Interviewer: The target is a bacterial 1-deoxy-11-beta-hydroxypentalenate dehydrogenase.

Target sequence: MQALEGKAAIVTGGARGVAKGVATAFVKAGANVLIVDREEELGRATEAELRALGGEVHFLQIDLAQRAQLAKIVEAAIGHFGKLDILVNAAQASRQLPLAETSDEAMDISFDTGFWPTFVLMREAYPHLVESKGSVINFATGAAFDAIPTQGSYCAAKEAIRAISKVAASEWGVDGVRVNIICPFANSPGVMAWKEWAPDDYNTQISKVALKRIGDCEKDIGSAAVFLASDAAGYITGQTLMVDGGQTKAF

Starting minibinder: GDEDLEDYQELLRDKPKVFGEVWDQVLELVDEGATAEDAEALFAKYKFTEKQGRVFLIHFFLPLAQSN

A model of the two together, with the target as the first chain:
Amino acid sequence: MQALEGKAAIVTGGARGVAKGVATAFVKAGANVLIVDREEELGRATEAELRALGGEVHFLQIDLAQRAQLAKIVEAAIGHFGKLDILVNAAQASRQLPLAETSDEAMDISFDTGFWPTFVLMREAYPHLVESKGSVINFATGAAFDAIPTQGSYCAAKEAIRAISKVAASEWGVDGVRVNIICPFANSPGVMAWKEWAPDDYNTQISKVALKRIGDCEKDIGSAAVFLASDAAGYITGQTLMVDGGQTKAF
Amino acid sequence: GDEDLEDYQELLRDKPKVFGEVWDQVLELVDEGATAEDAEALFAKYKFTEKQGRVFLIHFFLPLAQSN
């Protein structure tokens, strides 16, 4: 039996990057997946790609910054699957600025696309996750542990996500619901452009990673997400896992 | 490091009005699978020096590896 056989999952940001890698690994592990993204054309292409792998896969076009629309996401998962076992909050946008140059609007980008959708979807999913004894996987960043200059708004939103994740793990454990966090470093389209456009800078950054390579969105990040969502991780909750080749050594 | 941050701050002071527009257009180029030559042309259109383009990309790309 595959690790996620018959599980129903939501994956936000699922049309590309790390979140697409998670969705792909979930489908290969036997899950049925709702991917959510603002990009309609790319989302439809990803939906078709994942369906070709043999899973029940649906795409829902929503801009996560539109808070009034977020309730539709859990509703759609219940409509398609009749249940919800796994919630993955992986979507985030940000603009990188020194703190003294970060406008209210630039800070809002990080919170409106990352923190608020994560919180609202956790709240909406909770009663369904209780029924399934399911789990939540949220995404944060090693940059917050390393205090990387110009990433202040991103780090603020991601640390807010980490904070509510840990509180949810404490509160929801009695219901059998687990909540964990991944901090990734992987070969998103942006990283691949970085490698092509500025290979010397890219190679310098990779030389600082203990495993000496960029991670793979599906094989490295997706596999870790499959594990955290599976029964094999049944005693793991409230934890932050660096899946980054040793880039950040927080613990 | 510290030198890269100072150079980025200089870019922000030199080109404050176009920074957001350039950011959004670099995102579009990445989504389209564009080449380094396309990025260089974009920077030249907005009168970025070679150093300004490089430091922009340093701060643009690293967070994408850590986000979705």

All structures and binding effects here are predictions, computed by scoring modelled interfaces rather than measured.

The first variant changes binder Gln66 to Ser. What does the glutamine touch, and what happens?

Designer: Gln66, in helix 4, hydrogen-bonds to target Gln247 and, through its backbone, to Tyr154. The substitution is predicted to strengthen binding, so it is carried forward. Serine gives up those bonds and only grazes target Pro184 and Phe185, while binder Asp4 and Lys17 gain salt bridges to target Lys208 and Glu101. Perhaps a smaller side chain lets the binder settle differently.

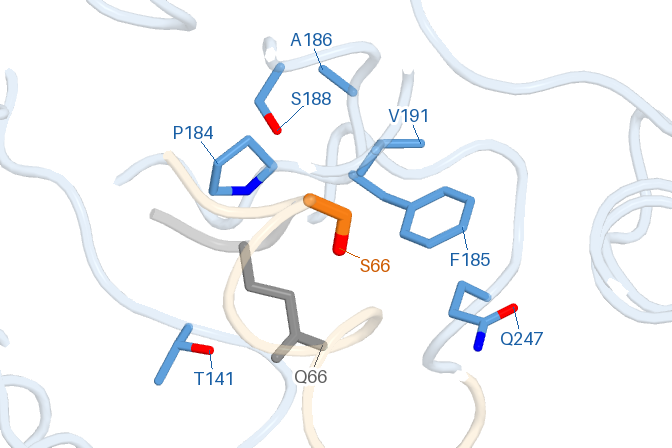
Gln66 to Ser near target Pro184, Phe185 and Gln247, with the old side chain gray, the new one orange and target residues blue. Dashes in these pictures mark polar contacts in a single prediction; the description keeps to bonds found in a majority of the models.

Interviewer: What about binder Tyr8 to Phe, in helix 1?

Designer: In the best design so far, Tyr8 rests against target Pro149. The variant is expected to be a weaker binder. The pose shifts, phenylalanine lies against target Pro98 and Thr150, and both new salt bridges disappear. The missing hydroxyl may help position this helix.

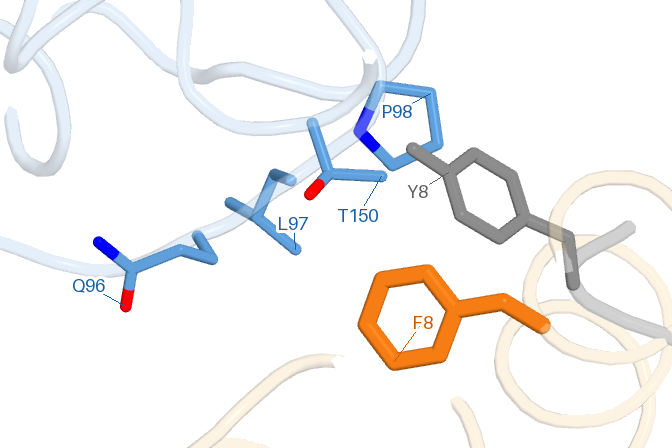
Tyr8 to Phe near target Pro98 and Thr150, with the old binder overlaid on the new pose.

Interviewer: And binder Leu57 to Ile?

Designer: Leu57, in helix 4, packs against target Trp197. The predicted effect is negative. Isoleucine loses the tryptophan and only brushes target Ala198, and the pose moves. Branching closer to the backbone probably gives it the wrong shape to meet that ring.

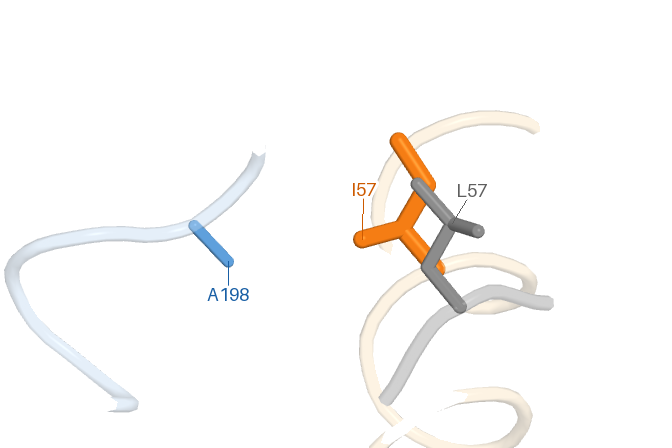
Leu57 to Ile beside target Ala198, with the old binder overlaid on the new pose.

Interviewer: How does binder Trp23 to Leu fare?

Designer: Trp23 sits in helix 2, against target Gln96. Predicted binding is about the same, so tryptophan stays. Leucine keeps that contact, suggesting that it doesn't require a large ring.

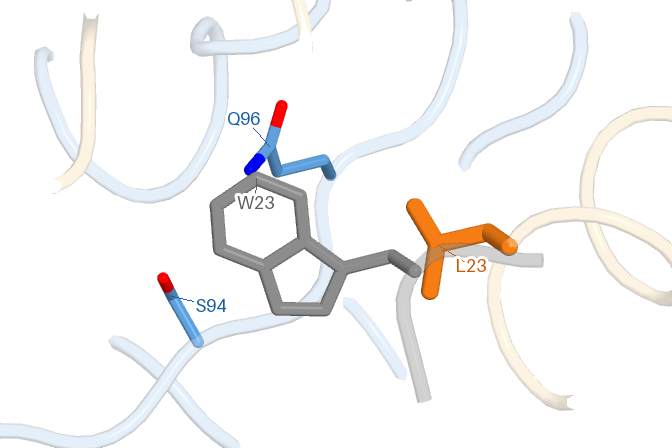
Trp23 to Leu near target Ser94 and Gln96.

Interviewer: In helix 4, what comes of binder Ala65 to Ile?

Designer: Ala65 lightly touches target Ser188 and Val191. The variant is level by the score and is set aside. Isoleucine nestles against target Phe185, Ala186, Val191, Trp194 and Ile214, with a backbone hydrogen bond to Ala186. That nonpolar patch would seem to suit it, so the contacts don't explain the lack of gain.

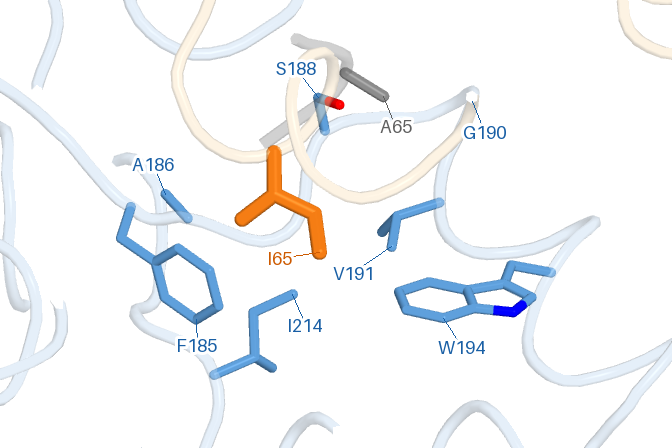
Ala65 to Ile among target Phe185, Ala186, Val191, Trp194 and Ile214.

Interviewer: What does binder Glu21 to Met do?

Designer: Glu21, in helix 2, is just within reach of target Arg95. The substitution is predicted to weaken binding. Methionine finds no lasting contact with the target. A nonpolar side chain may be ill suited to this seemingly exposed spot, though the contacts say little.

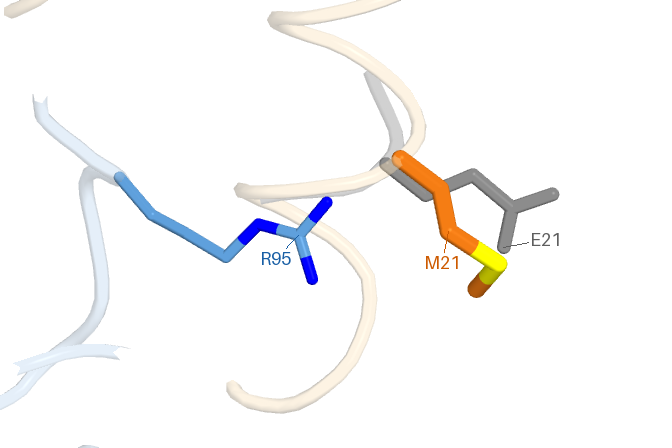
Glu21 to Met near target Arg95.

Interviewer: And binder Asp31 to Tyr, in the same helix?

Designer: Asp31 forms a salt bridge with target Arg16. The predicted effect is neutral, and aspartate remains. Tyrosine merely skims the arginine, so the bridge seems to contribute little, perhaps because water competes for both charges.

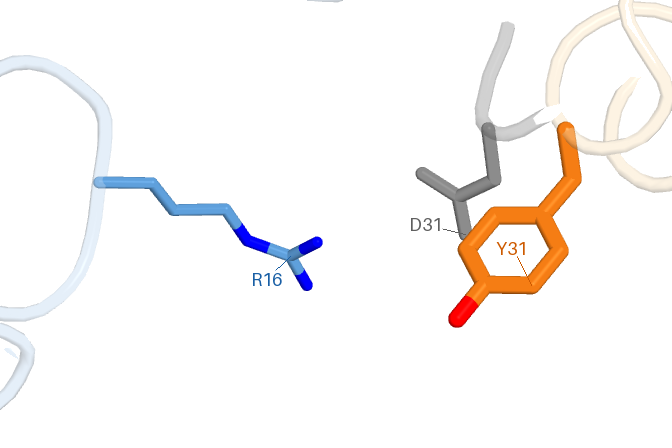
Asp31 to Tyr beside target Arg16.

Interviewer: What happens with binder Ala65 to Ser?

Designer: The alanine is still in light contact with target Ser188 and Val191. Binding is expected to be essentially unchanged, so it stays. Serine touches target Phe185 and makes the same backbone bond to Ala186 as isoleucine. The position appears to accept both small polar and larger nonpolar side chains.

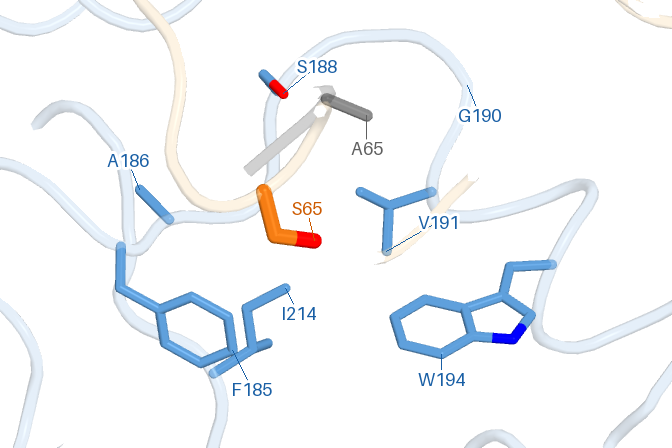
Ala65 to Ser near target Phe185 and Ala186.

Interviewer: How about binder Ala36 to Lys, in helix 3?

Designer: Ala36 lies against target Trp197. This variant is superior by the score and becomes the best design so far, keeping Ser66. Lysine also contacts Trp197, and its long chain and positive charge could both suit an aromatic face. Elsewhere, binder Ala65 gains packing with target Val191, while binder Val26 leaves Trp197 and Asp4 loses its salt bridge, so the cause isn't certain.

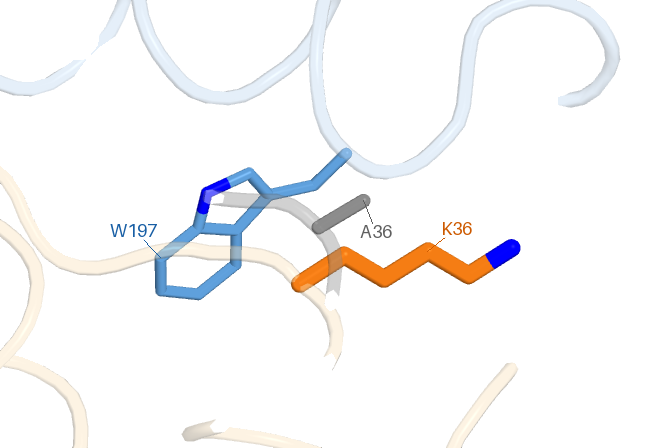
Ala36 to Lys beside target Trp197.

Interviewer: And its neighbour, binder Thr35 to Ser?

Designer: Thr35 is in the loop before helix 3, at the fringe of target Trp197. No real change in binding is predicted, and threonine is retained. Serine makes the same faint contact, so the methyl group probably matters little.

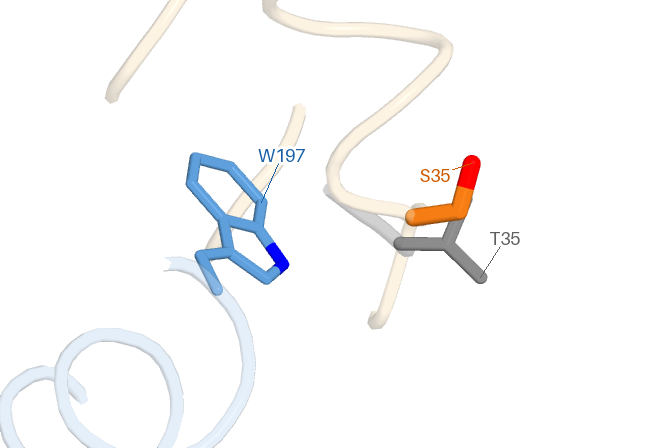
Thr35 to Ser near target Trp197.

Interviewer: What is the effect of binder Phe61 to Ser?

Designer: Phe61 reaches from helix 4 to target Ala193, Trp194 and Trp197. The variant is expected to be a much weaker binder. Of those partners, serine keeps only Trp194, and binder Phe19 and Arg54 lose contacts too. The phenyl ring likely anchors the binder on this hydrophobic surface, which a small polar group cannot cover.

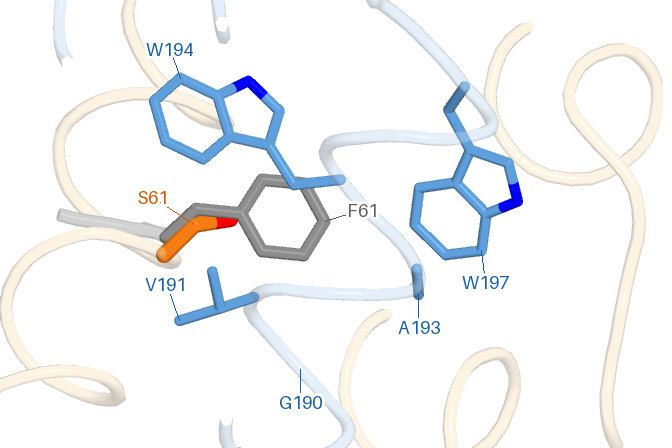
Phe61 to Ser near target Ala193, Trp194 and Trp197.

Interviewer: What about binder Trp23 to Tyr?

Designer: Trp23 now leans on target Arg95 and Gln96. The two designs are comparable by the score, so the substitution isn't adopted. Tyrosine preserves both contacts and adds a hydrogen bond to the backbone of target Ser94. As leucine also suggests, various bulky side chains seem to serve here.

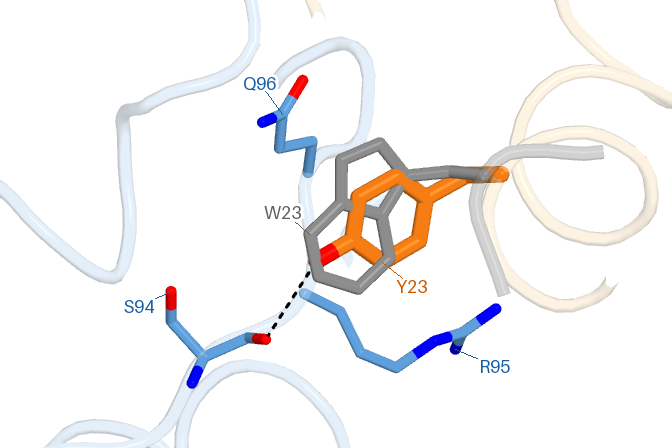
Trp23 to Tyr near target Ser94, Arg95 and Gln96.

Interviewer: And binder Leu57 to Phe?

Designer: Leu57 still sits against target Trp197. This substitution is predicted to weaken binding. Phenylalanine keeps the contact, but binder Ala34 loses its backbone hydrogen bond to Trp197, while binder Lys36 gains a bond to that residue's backbone. With isoleucine also inferior by the score, leucine's particular shape seems to matter beyond hydrophobicity.

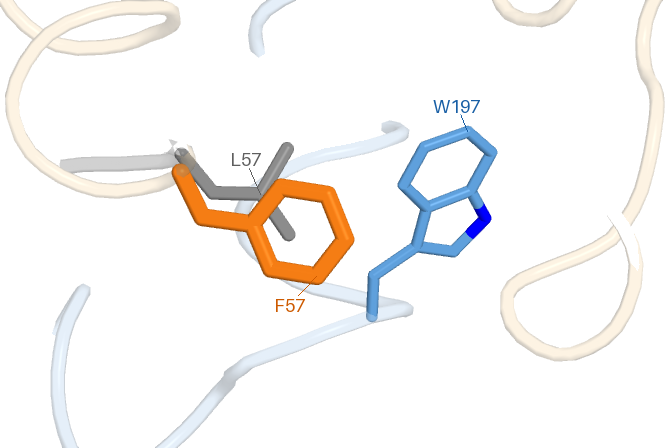
Leu57 to Phe beside target Trp197.

Interviewer: In helix 2, how does binder Phe19 to Tyr do?

Designer: Phe19 spans target Gln96, Leu97, Pro98 and Thr150. The predicted effect is negligible, so phenylalanine stays. Tyrosine holds those contacts apart from Leu97. The shared ring probably does the work, with the hydroxyl simply tolerated.

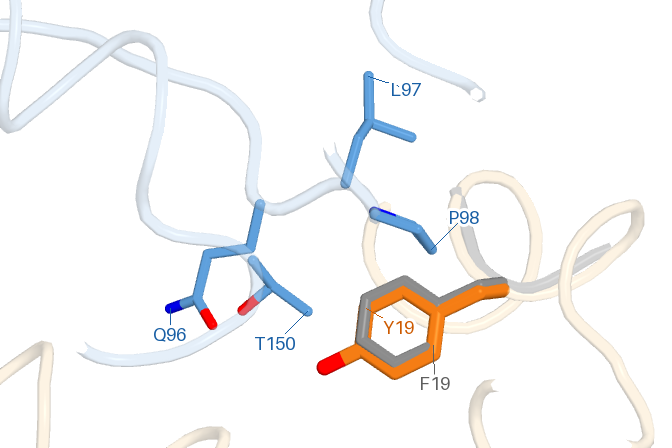
Phe19 to Tyr near target Gln96, Leu97, Pro98 and Thr150.

Interviewer: What comes of binder Pro63 to Phe?

Designer: Pro63, in helix 4, touches target Gln151. The predicted effect is positive, and Phe63 joins Ser66 and Lys36 in the best design so far. The ring keeps Gln151 and extends to target Gln96 and Tyr154, plausibly filling space that proline leaves empty. Replacing proline also restores a backbone NH, which may steady the helix.

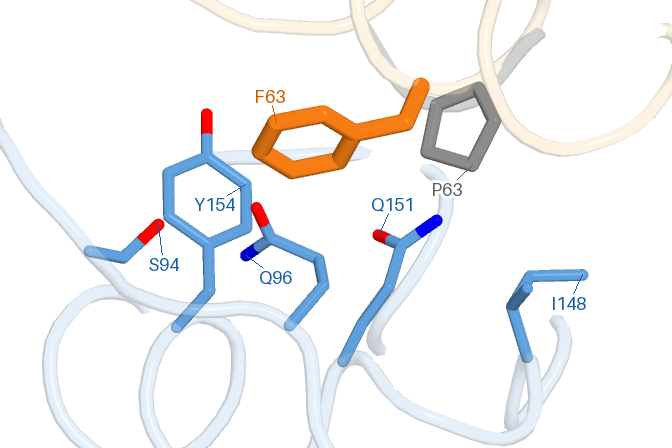
Pro63 to Phe among target Gln96, Gln151 and Tyr154.

Interviewer: And from there, binder Phe63 to His?

Designer: Phe63 lies against target Gln96, Gln151 and Tyr154. The variant is expected to bind about as well, and phenylalanine is kept. Histidine touches the same residues and hydrogen-bonds to both glutamines. Those bonds may only repay the cost of taking a polar ring out of water.

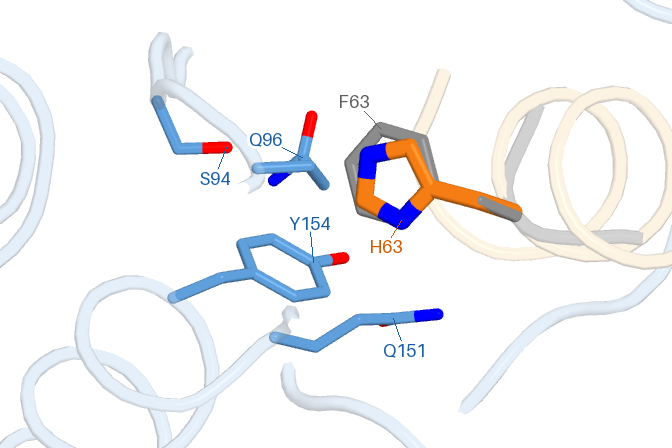
Phe63 to His among target Gln96, Gln151 and Tyr154.

Interviewer: What does binder Glu21 to Lys do?

Designer: Glu21 has only its glancing contact with target Arg95. Predicted binding hardly moves, so glutamate remains. Lysine is just as peripheral. Since reversing the charge is tolerated while methionine is inferior by the score, polarity may matter more here than attraction to the arginine.

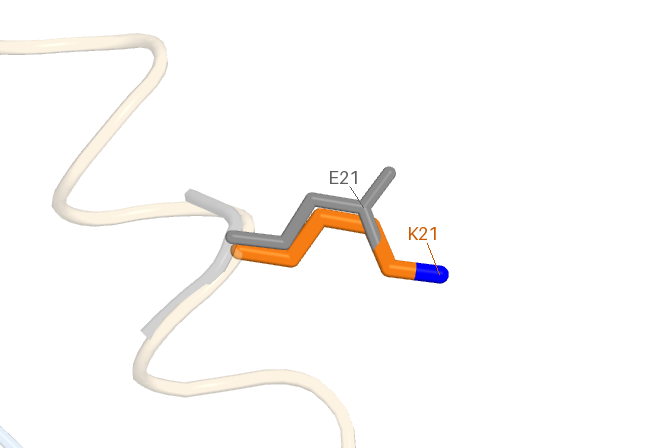
Glu21 to Lys, with no target residue near enough to be drawn.

Interviewer: And binder Asp4 to Glu, in helix 1?

Designer: Asp4 now hydrogen-bonds to target Gln205. The substitution makes no appreciable difference by the score and isn't carried forward. The longer glutamate forms a salt bridge with target Lys208 instead, apparently trading one polar contact for another of similar worth.

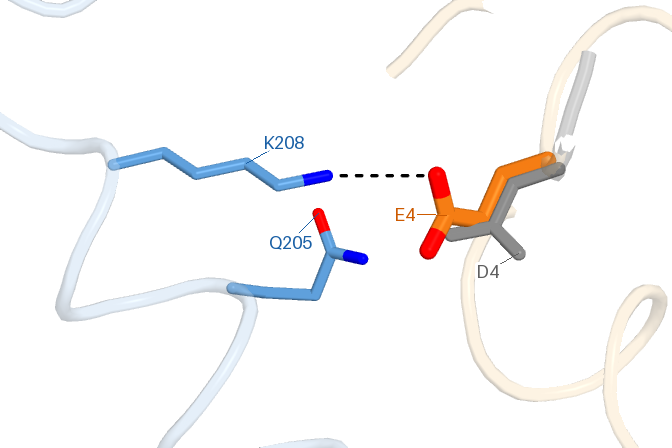
Asp4 to Glu near target Gln205 and Lys208.

Interviewer: Which design is best overall?

Designer: The one combining Gln66 to Ser, Ala36 to Lys and Pro63 to Phe. It is expected to be a much stronger binder than the starting design, and its interface is modelled with confidence.

Final sequence: GDEDLEDYQELLRDKPKVFGEVWDQVLELVDEGATKEDAEALFAKYKFTEKQGRVFLIHFFLFLASSN

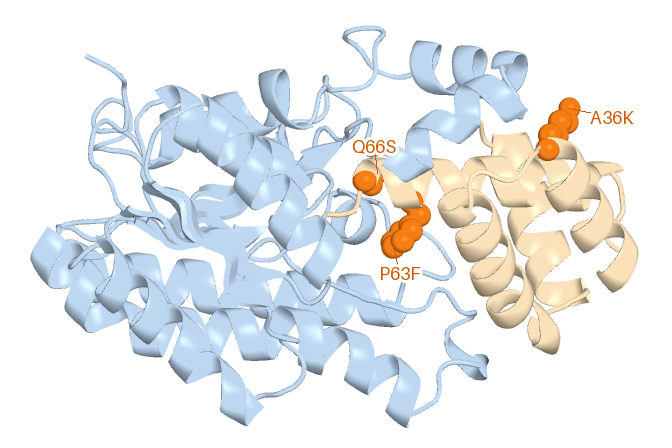
The whole final complex, with the target pale blue, the binder pale orange and the side chains that differ from the start as orange spheres.

Interviewer: So what does this target want from a binder?

Designer: The predictions favor close packing around target Ala193, Trp194 and Trp197. On the binder, that means a large hydrophobic side chain like phenylalanine at 61, leucine at 57, and lysine over alanine at 36. They also favor a ring at 63, either phenylalanine or histidine, against target Gln96, Gln151 and Tyr154. Serine is preferred to glutamine at 66, and tyrosine to phenylalanine at 8, near target Pro149 and Thr150.

Binder positions 19 and 23 cover the target loop around Gln96 and accept the bulky alternatives tried, while 4, 31, 35 and 65 show no preference among theirs. The predictions argue against shrinking Phe61 to serine, reshaping Leu57, or replacing the charged residue at 21 with methionine. An added hydrogen bond, salt bridge or packing contact does not by itself mean stronger predicted binding.